Researcher: This site on methylmalonyl-CoA epimerase from Virgibacillus mixes leucine and proline side chains with acidic groups and exposed backbone. How does a nanobody cover the greasy parts while satisfying the polar ones?

The target is: MQNLAHIAIAVKSIEKALPFYTDLLGIPLKYTEIIPSEAIKAAFLQLGEVSIELMEPINATSTIQRFIDKRGEGIHHIAFEVAKLEKQLTKLSEAGVRLVDKQPRPGASGSQVAFIHPSAANGVLLELCQHNHTTGN

The starting nanobody is: QVQLQESGGGLVQAGGSLRLSCAASGSISSFNQVGWYRQAPGKQRELVAVIGRAGEYYADSVKGRFTISRDNAKNTVYLQMDSLRPEDTAVYYCNAITYKKGVSEYWGQGTQVTVSS

Predicted complex (target, then binder):
Amino acid sequence: MQNLAHIAIAVKSIEKALPFYTDLLGIPLKYTEIIPSEAIKAAFLQLGEVSIELMEPINATSTIQRFIDKRGEGIHHIAFEVAKLEKQLTKLSEAGVRLVDKQPRPGASGSQVAFIHPSAANGVLLELCQHNHTTGN
Amino acid sequence: QVQLQESGGGLVQAGGSLRLSCAASGSISSFNQVGWYRQAPGKQRELVAVIGRAGEYYADSVKGRFTISRDNAKNTVYLQMDSLRPEDTAVYYCNAITYKKGVSEYWGQGTQVTVSS
């Protein structure tokens, strides 16, 4: 594990949620991004080395829409930055850890991601993410 | 539609100073957030400094060395960069964001800053 990467929060509307963070807490918006593989629009807020990721479902097929329907708005997952995602997944699999994703898949900003089943982490959904594979590549 | 144009980049020795300017085609006081980002070769674009309704925010790597300011009458945002280091070498982008009628983000074309040792 390298760092805590982000805390992801399911929200009904990024536009309505943003002013609390940006205007009242002084946590600036970095950028927004549509993430088709997750069927969400994401807003990334800068909190030191960590991001707060607000996730708005694009449509009814989003797992985030189902989360909101069942649980309401709130914390969805915690993400850790890793240097070598495939190697980390192999290590976890060999140790018998249940994975939601057995192989990396696309995430935000050109990242590769994989989710670990909450049974391994006291009911917390954990994401492992890798942004840069190497300097320049 | 808002257009942003950066200027003031160039080559400077380590320890030197540069002042970047970003001219906006519309009123900068109407934005929720205006500021500067940078991208070094092979790295992700990163936030450098912004001005929003809660005031100014600086990345830790530039705090104490860089100062953001704006002139609403001239619709211009400035970044004063002092005590420059080789690791500050990057393309610097002006950015403006509004939350009115959705989230809209506007970006300039970028200006190169090169800090030689």

Modeller: Every structure and effect here is computed, by comparing predicted interfaces, and none is measured. Numbering runs sequentially along each chain, without an antibody scheme.

At the start, nanobody Gln33, Leu47, Val50 and Tyr57 surround target loop residue Pro28, while Gln33 and Tyr37 hydrogen-bond to the backbone just beyond it. CDR2 meets target Asp23. In CDR3, Ile97 rests on target Leu29, Tyr99 lies along a helix, and Glu105 bonds to Thr32 on a strand. Each variant is compared with the reference, the best design so far.

Researcher: What happens with Asn32Leu, Arg53Lys, Ala54Asn and Tyr99Phe?

Modeller: The modelled interface deteriorates sharply, and no reliable pose emerges. All four positions lay near target Thr22 or Asp23, and phenylalanine lacks the hydroxyl that can bond to Thr22, but no single mutation can be blamed.

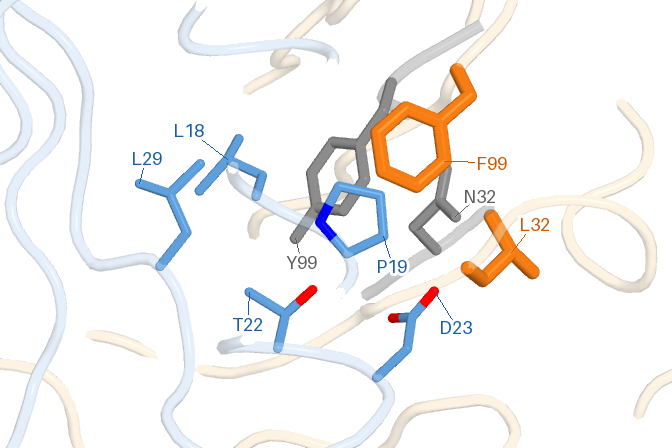
Tyr99Phe and Asn32Leu overlaid on the earlier pose near target Leu18, Thr22 and Asp23, with old side chains gray, new ones orange and target residues blue. In every panel, a dashed line is a polar contact in that particular model; the text follows the consensus of the predictions, so the two can differ.

Researcher: And Tyr57Trp, in CDR2?

Modeller: Computed binding goes up, making this the reference. Tryptophan covers target Pro28 and Gln46 as tyrosine did, and its broader ring probably fits the proline better. Nanobody Asn32 also gains a hydrogen bond to target Asp23, and Gln33 settles against Leu29.

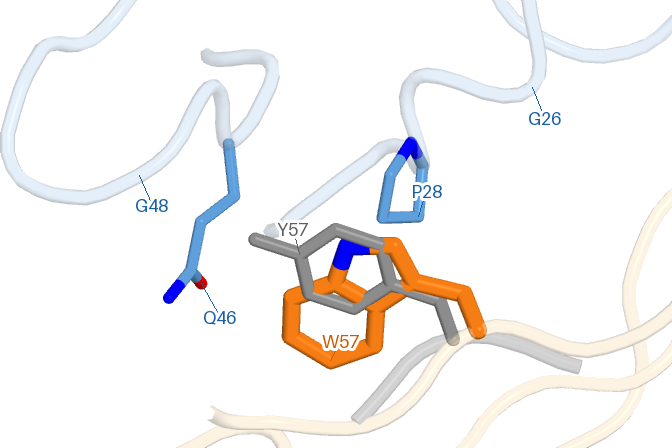
Tyr57Trp beside target Pro28 and Gln46.

Researcher: How about Asn32Phe, Val50Ile, Arg53Val and Lys101Arg?

Modeller: That variant scores far below the reference, with no trustworthy placement. Phenylalanine cannot keep Asn32's bond to target Asp23, and isoleucine adds bulk at Pro28, though either explanation is conjecture.

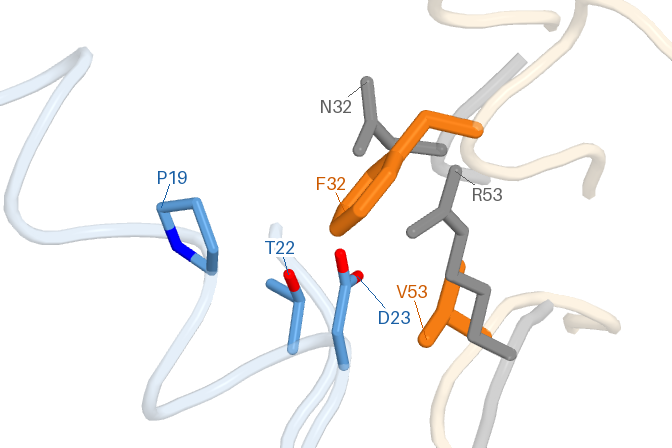
Asn32Phe and Arg53Val superimposed on the earlier pose by target Pro19, Thr22 and Asp23.

Researcher: What does Arg53Lys do alone?

Modeller: Computed binding holds roughly level, so arginine stays. Both long, positive side chains lean on target Asp23 and appear interchangeable here.

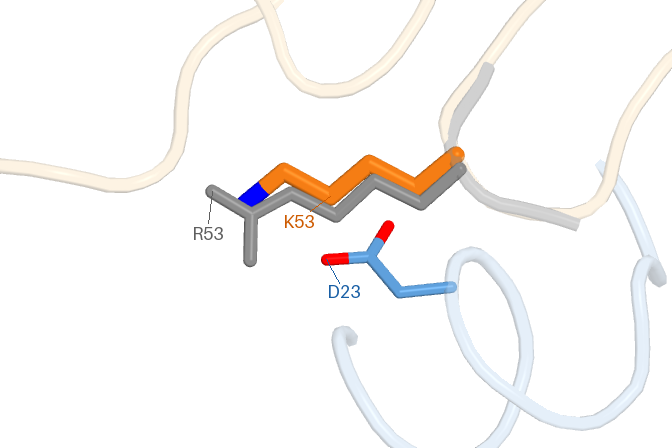
Arg53Lys next to target Asp23.

Researcher: Take Asn32Lys, Arg53Asn, Trp57Leu and Val103Tyr.

Modeller: Computed binding drops steeply, and the pose becomes uncertain. The variant removes the ring over target Pro28, alters two neighbours of Asp23, and puts a large ring where valine only grazed Ile14, Leu18 and Leu29. These effects cannot be separated.

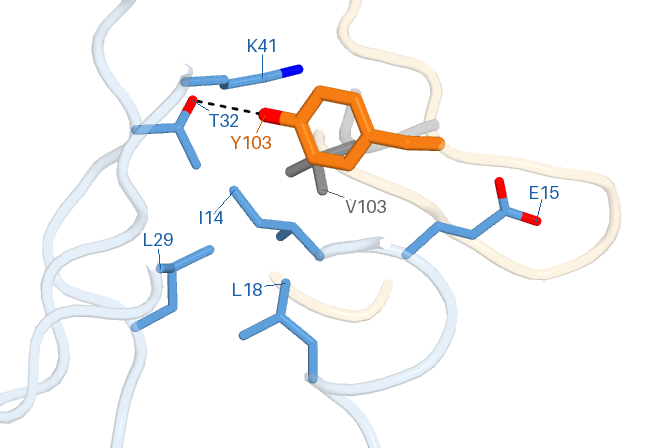
Val103Tyr among target Ile14, Leu18, Leu29, Thr32 and Lys41.

Researcher: What of Val50Ile, Ala54Arg, Tyr99Ile and Lys101Asp?

Modeller: The modelled interface deteriorates badly, leaving no dependable pose. Tyr99 lay across target Leu18, Pro19 and Thr22, and isoleucine offers neither its flat ring nor its hydroxyl. The added bulk at nanobody positions 50 and 54 could also matter.

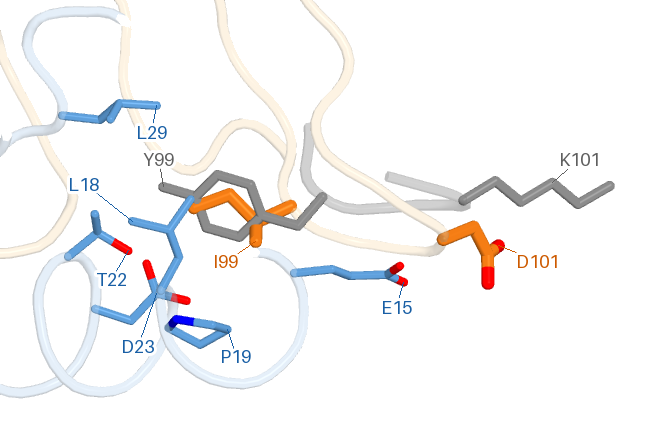
Tyr99Ile and Lys101Asp by target Glu15, Leu18, Pro19 and Thr22.

Researcher: And Gln33Asp, Arg53Leu, Ala54Ile and Val103Ile?

Modeller: It scores far below the reference and cannot be placed with confidence. Gln33 touched target Pro28 and bonded to the Leu29 backbone. Aspartate is shorter and cannot donate a side-chain hydrogen bond, which is one possible cause among several.

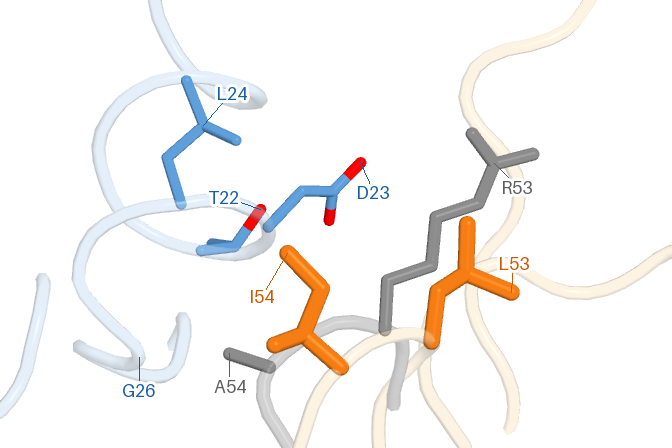
Ala54Ile and Arg53Leu laid over the earlier pose near target Thr22, Asp23 and Leu24.

Researcher: What about Lys101Ser, in CDR3?

Modeller: Computed binding is essentially unchanged, and the reference stands. Lysine and serine both just brush target Glu15, so the positive charge seems to contribute little.

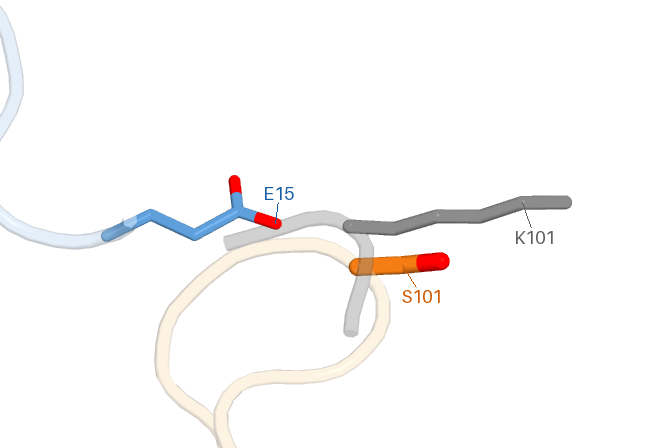
Lys101Ser near target Glu15.

Researcher: How does Ala54Leu fare in CDR2?

Modeller: The modelled interface deteriorates greatly. Alanine sat against target Asp23, and leucine reaches Leu24 as well, so the contacts alone don't explain the loss. A bulky hydrophobic group may crowd the end of the helix or shield the aspartate from water.

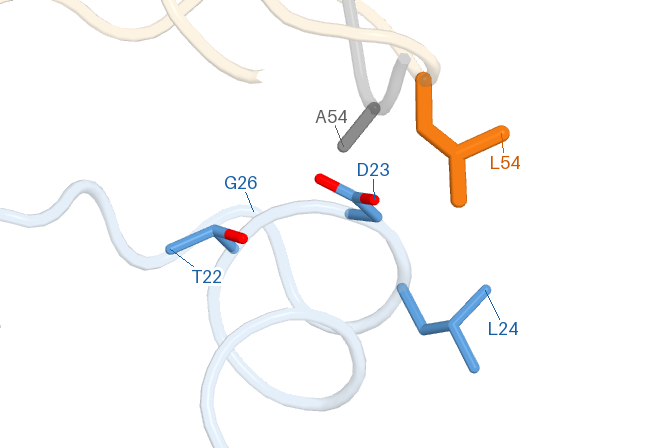
Ala54Leu beside target Thr22, Asp23, Leu24 and Gly26.

Researcher: And Val103Glu, in CDR3?

Modeller: Computed binding goes down heavily, and no credible pose remains. Valine only skimmed target Ile14, Leu18, Leu29, Thr32 and Lys41. Despite the nearby lysine, these surroundings are largely hydrophobic, and a carboxylate would probably lose its water with little in return.

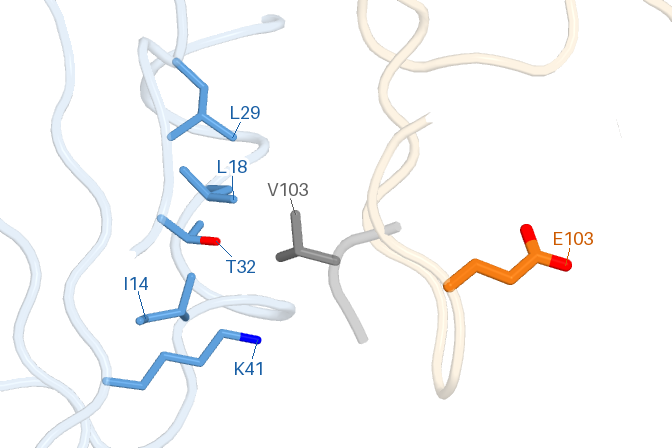
Val103Glu overlaid on the earlier pose among target Ile14, Leu18, Leu29 and Lys41.

Researcher: Consider Glu56Ile, Trp57Tyr, Tyr99Phe and Glu105Gln.

Modeller: This scores below the reference. Nanobody position 56 has no lasting contact either way. Phe99 keeps the helix packing without the bond to target Thr22, and Gln105 loses the bond to Thr32, while nanobody Gln44 gains one to the target's Ser109 backbone. Restoring the smaller ring over Pro28 undoes an earlier gain and probably contributes.

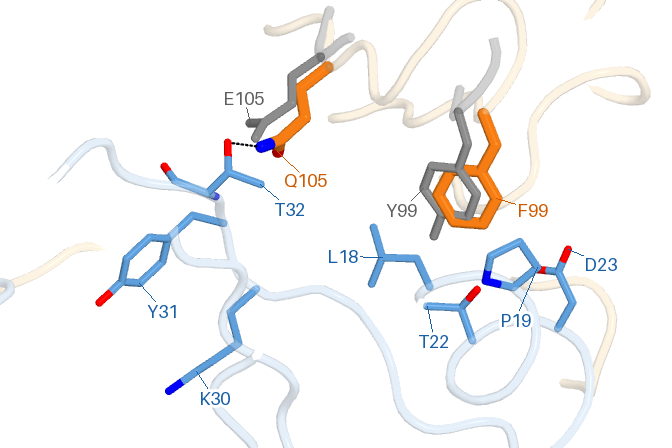
Tyr99Phe and Glu105Gln with target Leu18, Thr22, Tyr31 and Thr32.

Researcher: What comes of Ile97Leu, Tyr99Phe, Lys101Asp and Glu105Trp, all in CDR3?

Modeller: The modelled interface improves, and all four enter the reference. Leu97 still rests on target Leu29, Phe99 covers the helix without bonding to Thr22, and Asp101 hardly meets Glu15. Trp105 trades glutamate's bond to Thr32 for packing on Leu29 and Tyr31. That hydrophobic cover may drive the gain, but it is not isolated. Meanwhile, nanobody Gln33 stops packing against Leu29, and Ala54 against Asp23.

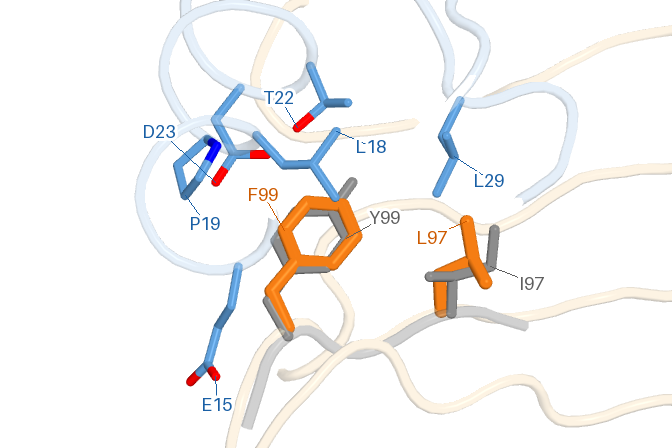
Tyr99Phe and Ile97Leu against target Leu18, Pro19, Thr22 and Leu29.

Researcher: And Arg53Leu alone?

Modeller: It scores about level with the reference and is not kept. Arginine forms a salt bridge with target Asp23 in this reference, whereas leucine only packs there, so the bridge appears dispensable. Nanobody Asp60 also comes near the like-charged target Glu49.

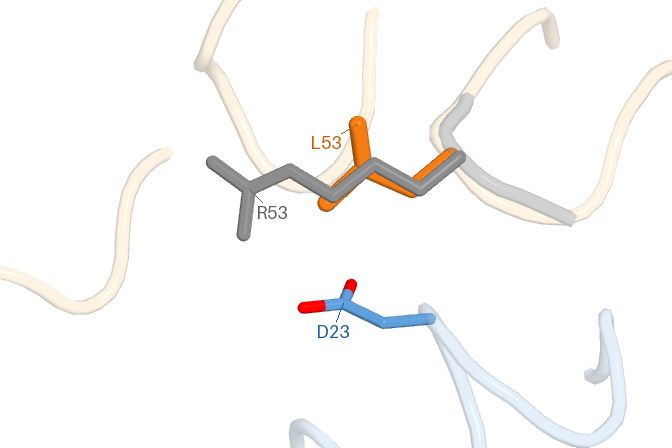
Arg53Leu at target Asp23.

Researcher: What about Gly52Asn, Arg53Lys, Phe99Tyr and Val103Ala?

Modeller: Computed binding goes up, and this becomes the reference. Where glycine had no stable contact, Asn52 hydrogen-bonds to the target's Thr22 backbone. Tyr99 bonds to Thr22 and Asp23, Lys53 touches Asp23 without a salt bridge, and Ala103 stays in light contact with Leu18 and Leu29.

Elsewhere, nanobody Ala54 returns to Asp23, and Asp101 makes a backbone bond to target Lys41 while approaching the like-charged Glu15. Nanobody Asn32 and Gly102 lose their bonds to Asp23 and Glu15, respectively. The new bonds to the helix plausibly help, though the credit cannot be divided.

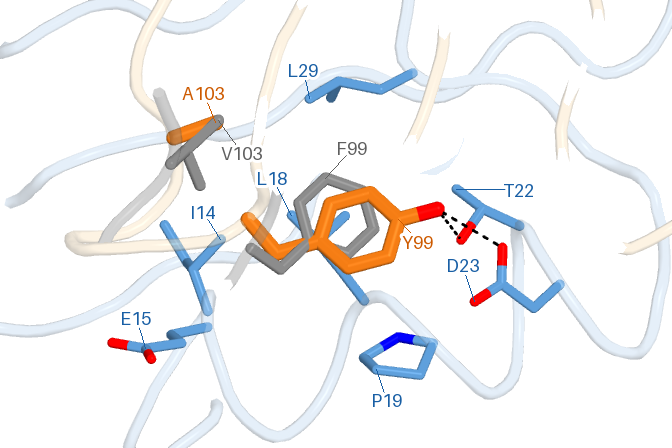
Phe99Tyr and Val103Ala near target Leu18, Thr22, Asp23 and Leu29.

Researcher: And Asn32Leu, Asn52Tyr, Ala54Ser and Lys100His?

Modeller: The modelled interface deteriorates severely, with no convincing pose, so the reference stays. Nanobody positions 32 and 100 were peripheral. Tyrosine replaces the compact amide bonded to target Thr22, and serine changes the contact with Asp23, but the cause is unresolved.

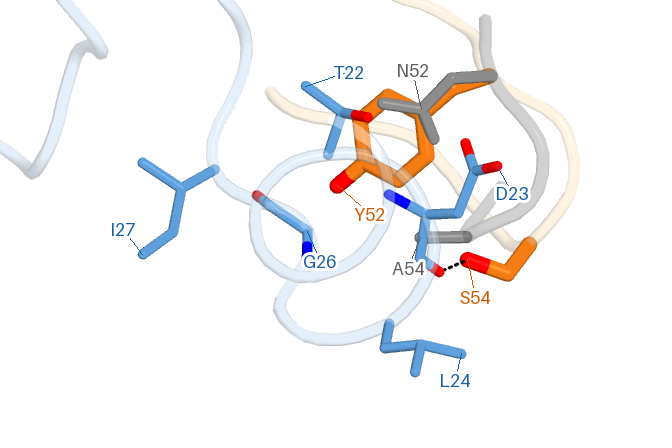
Asn52Tyr and Ala54Ser by target Thr22, Asp23 and Leu24.

Researcher: Which design is best overall?

Modeller: The one carrying Gly52Asn, Arg53Lys, Tyr57Trp, Ile97Leu, Lys101Asp, Val103Ala and Glu105Trp. Its predicted interface is confident and scores far above the start.

Its sequence is: QVQLQESGGGLVQAGGSLRLSCAASGSISSFNQVGWYRQAPGKQRELVAVINKAGEWYADSVKGRFTISRDNAKNTVYLQMDSLRPEDTAVYYCNALTYKDGASWYWGQGTQVTVSS

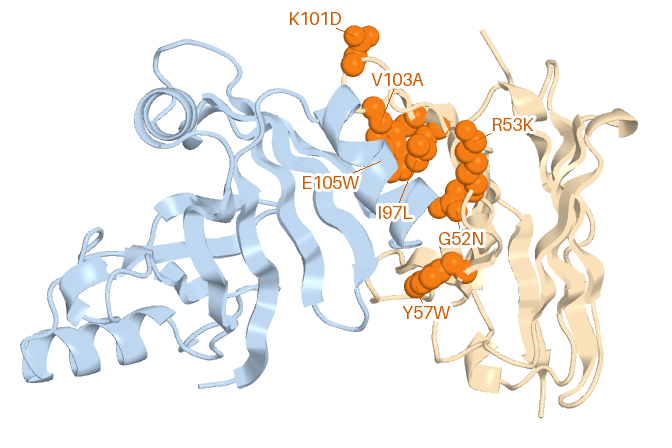
The final complex, with the target pale blue, the nanobody pale orange and side chains that differ from the start as orange spheres.

Researcher: So what does this target want from a binder?

Modeller: The predictions favor hydrophobic cover edged with hydrogen bonds. Nanobody Leu47, Val50 and Trp57 enclose target Pro28, with tryptophan preferred over tyrosine. Leu97 and Trp105 cover Leu29 and the adjoining strand, while Gln33 and Tyr37 satisfy the backbone there. Along the target helix, the best design uses an aromatic ring with a hydroxyl at nanobody position 99 and a small amide at 52, though both arrive in a combined variant.

Positive charge at nanobody positions 53 and 101 appears optional. The predictions favor keeping 54 small and 103 small and nonpolar, avoiding bulk like leucine at the former and a charge like glutamate at the latter.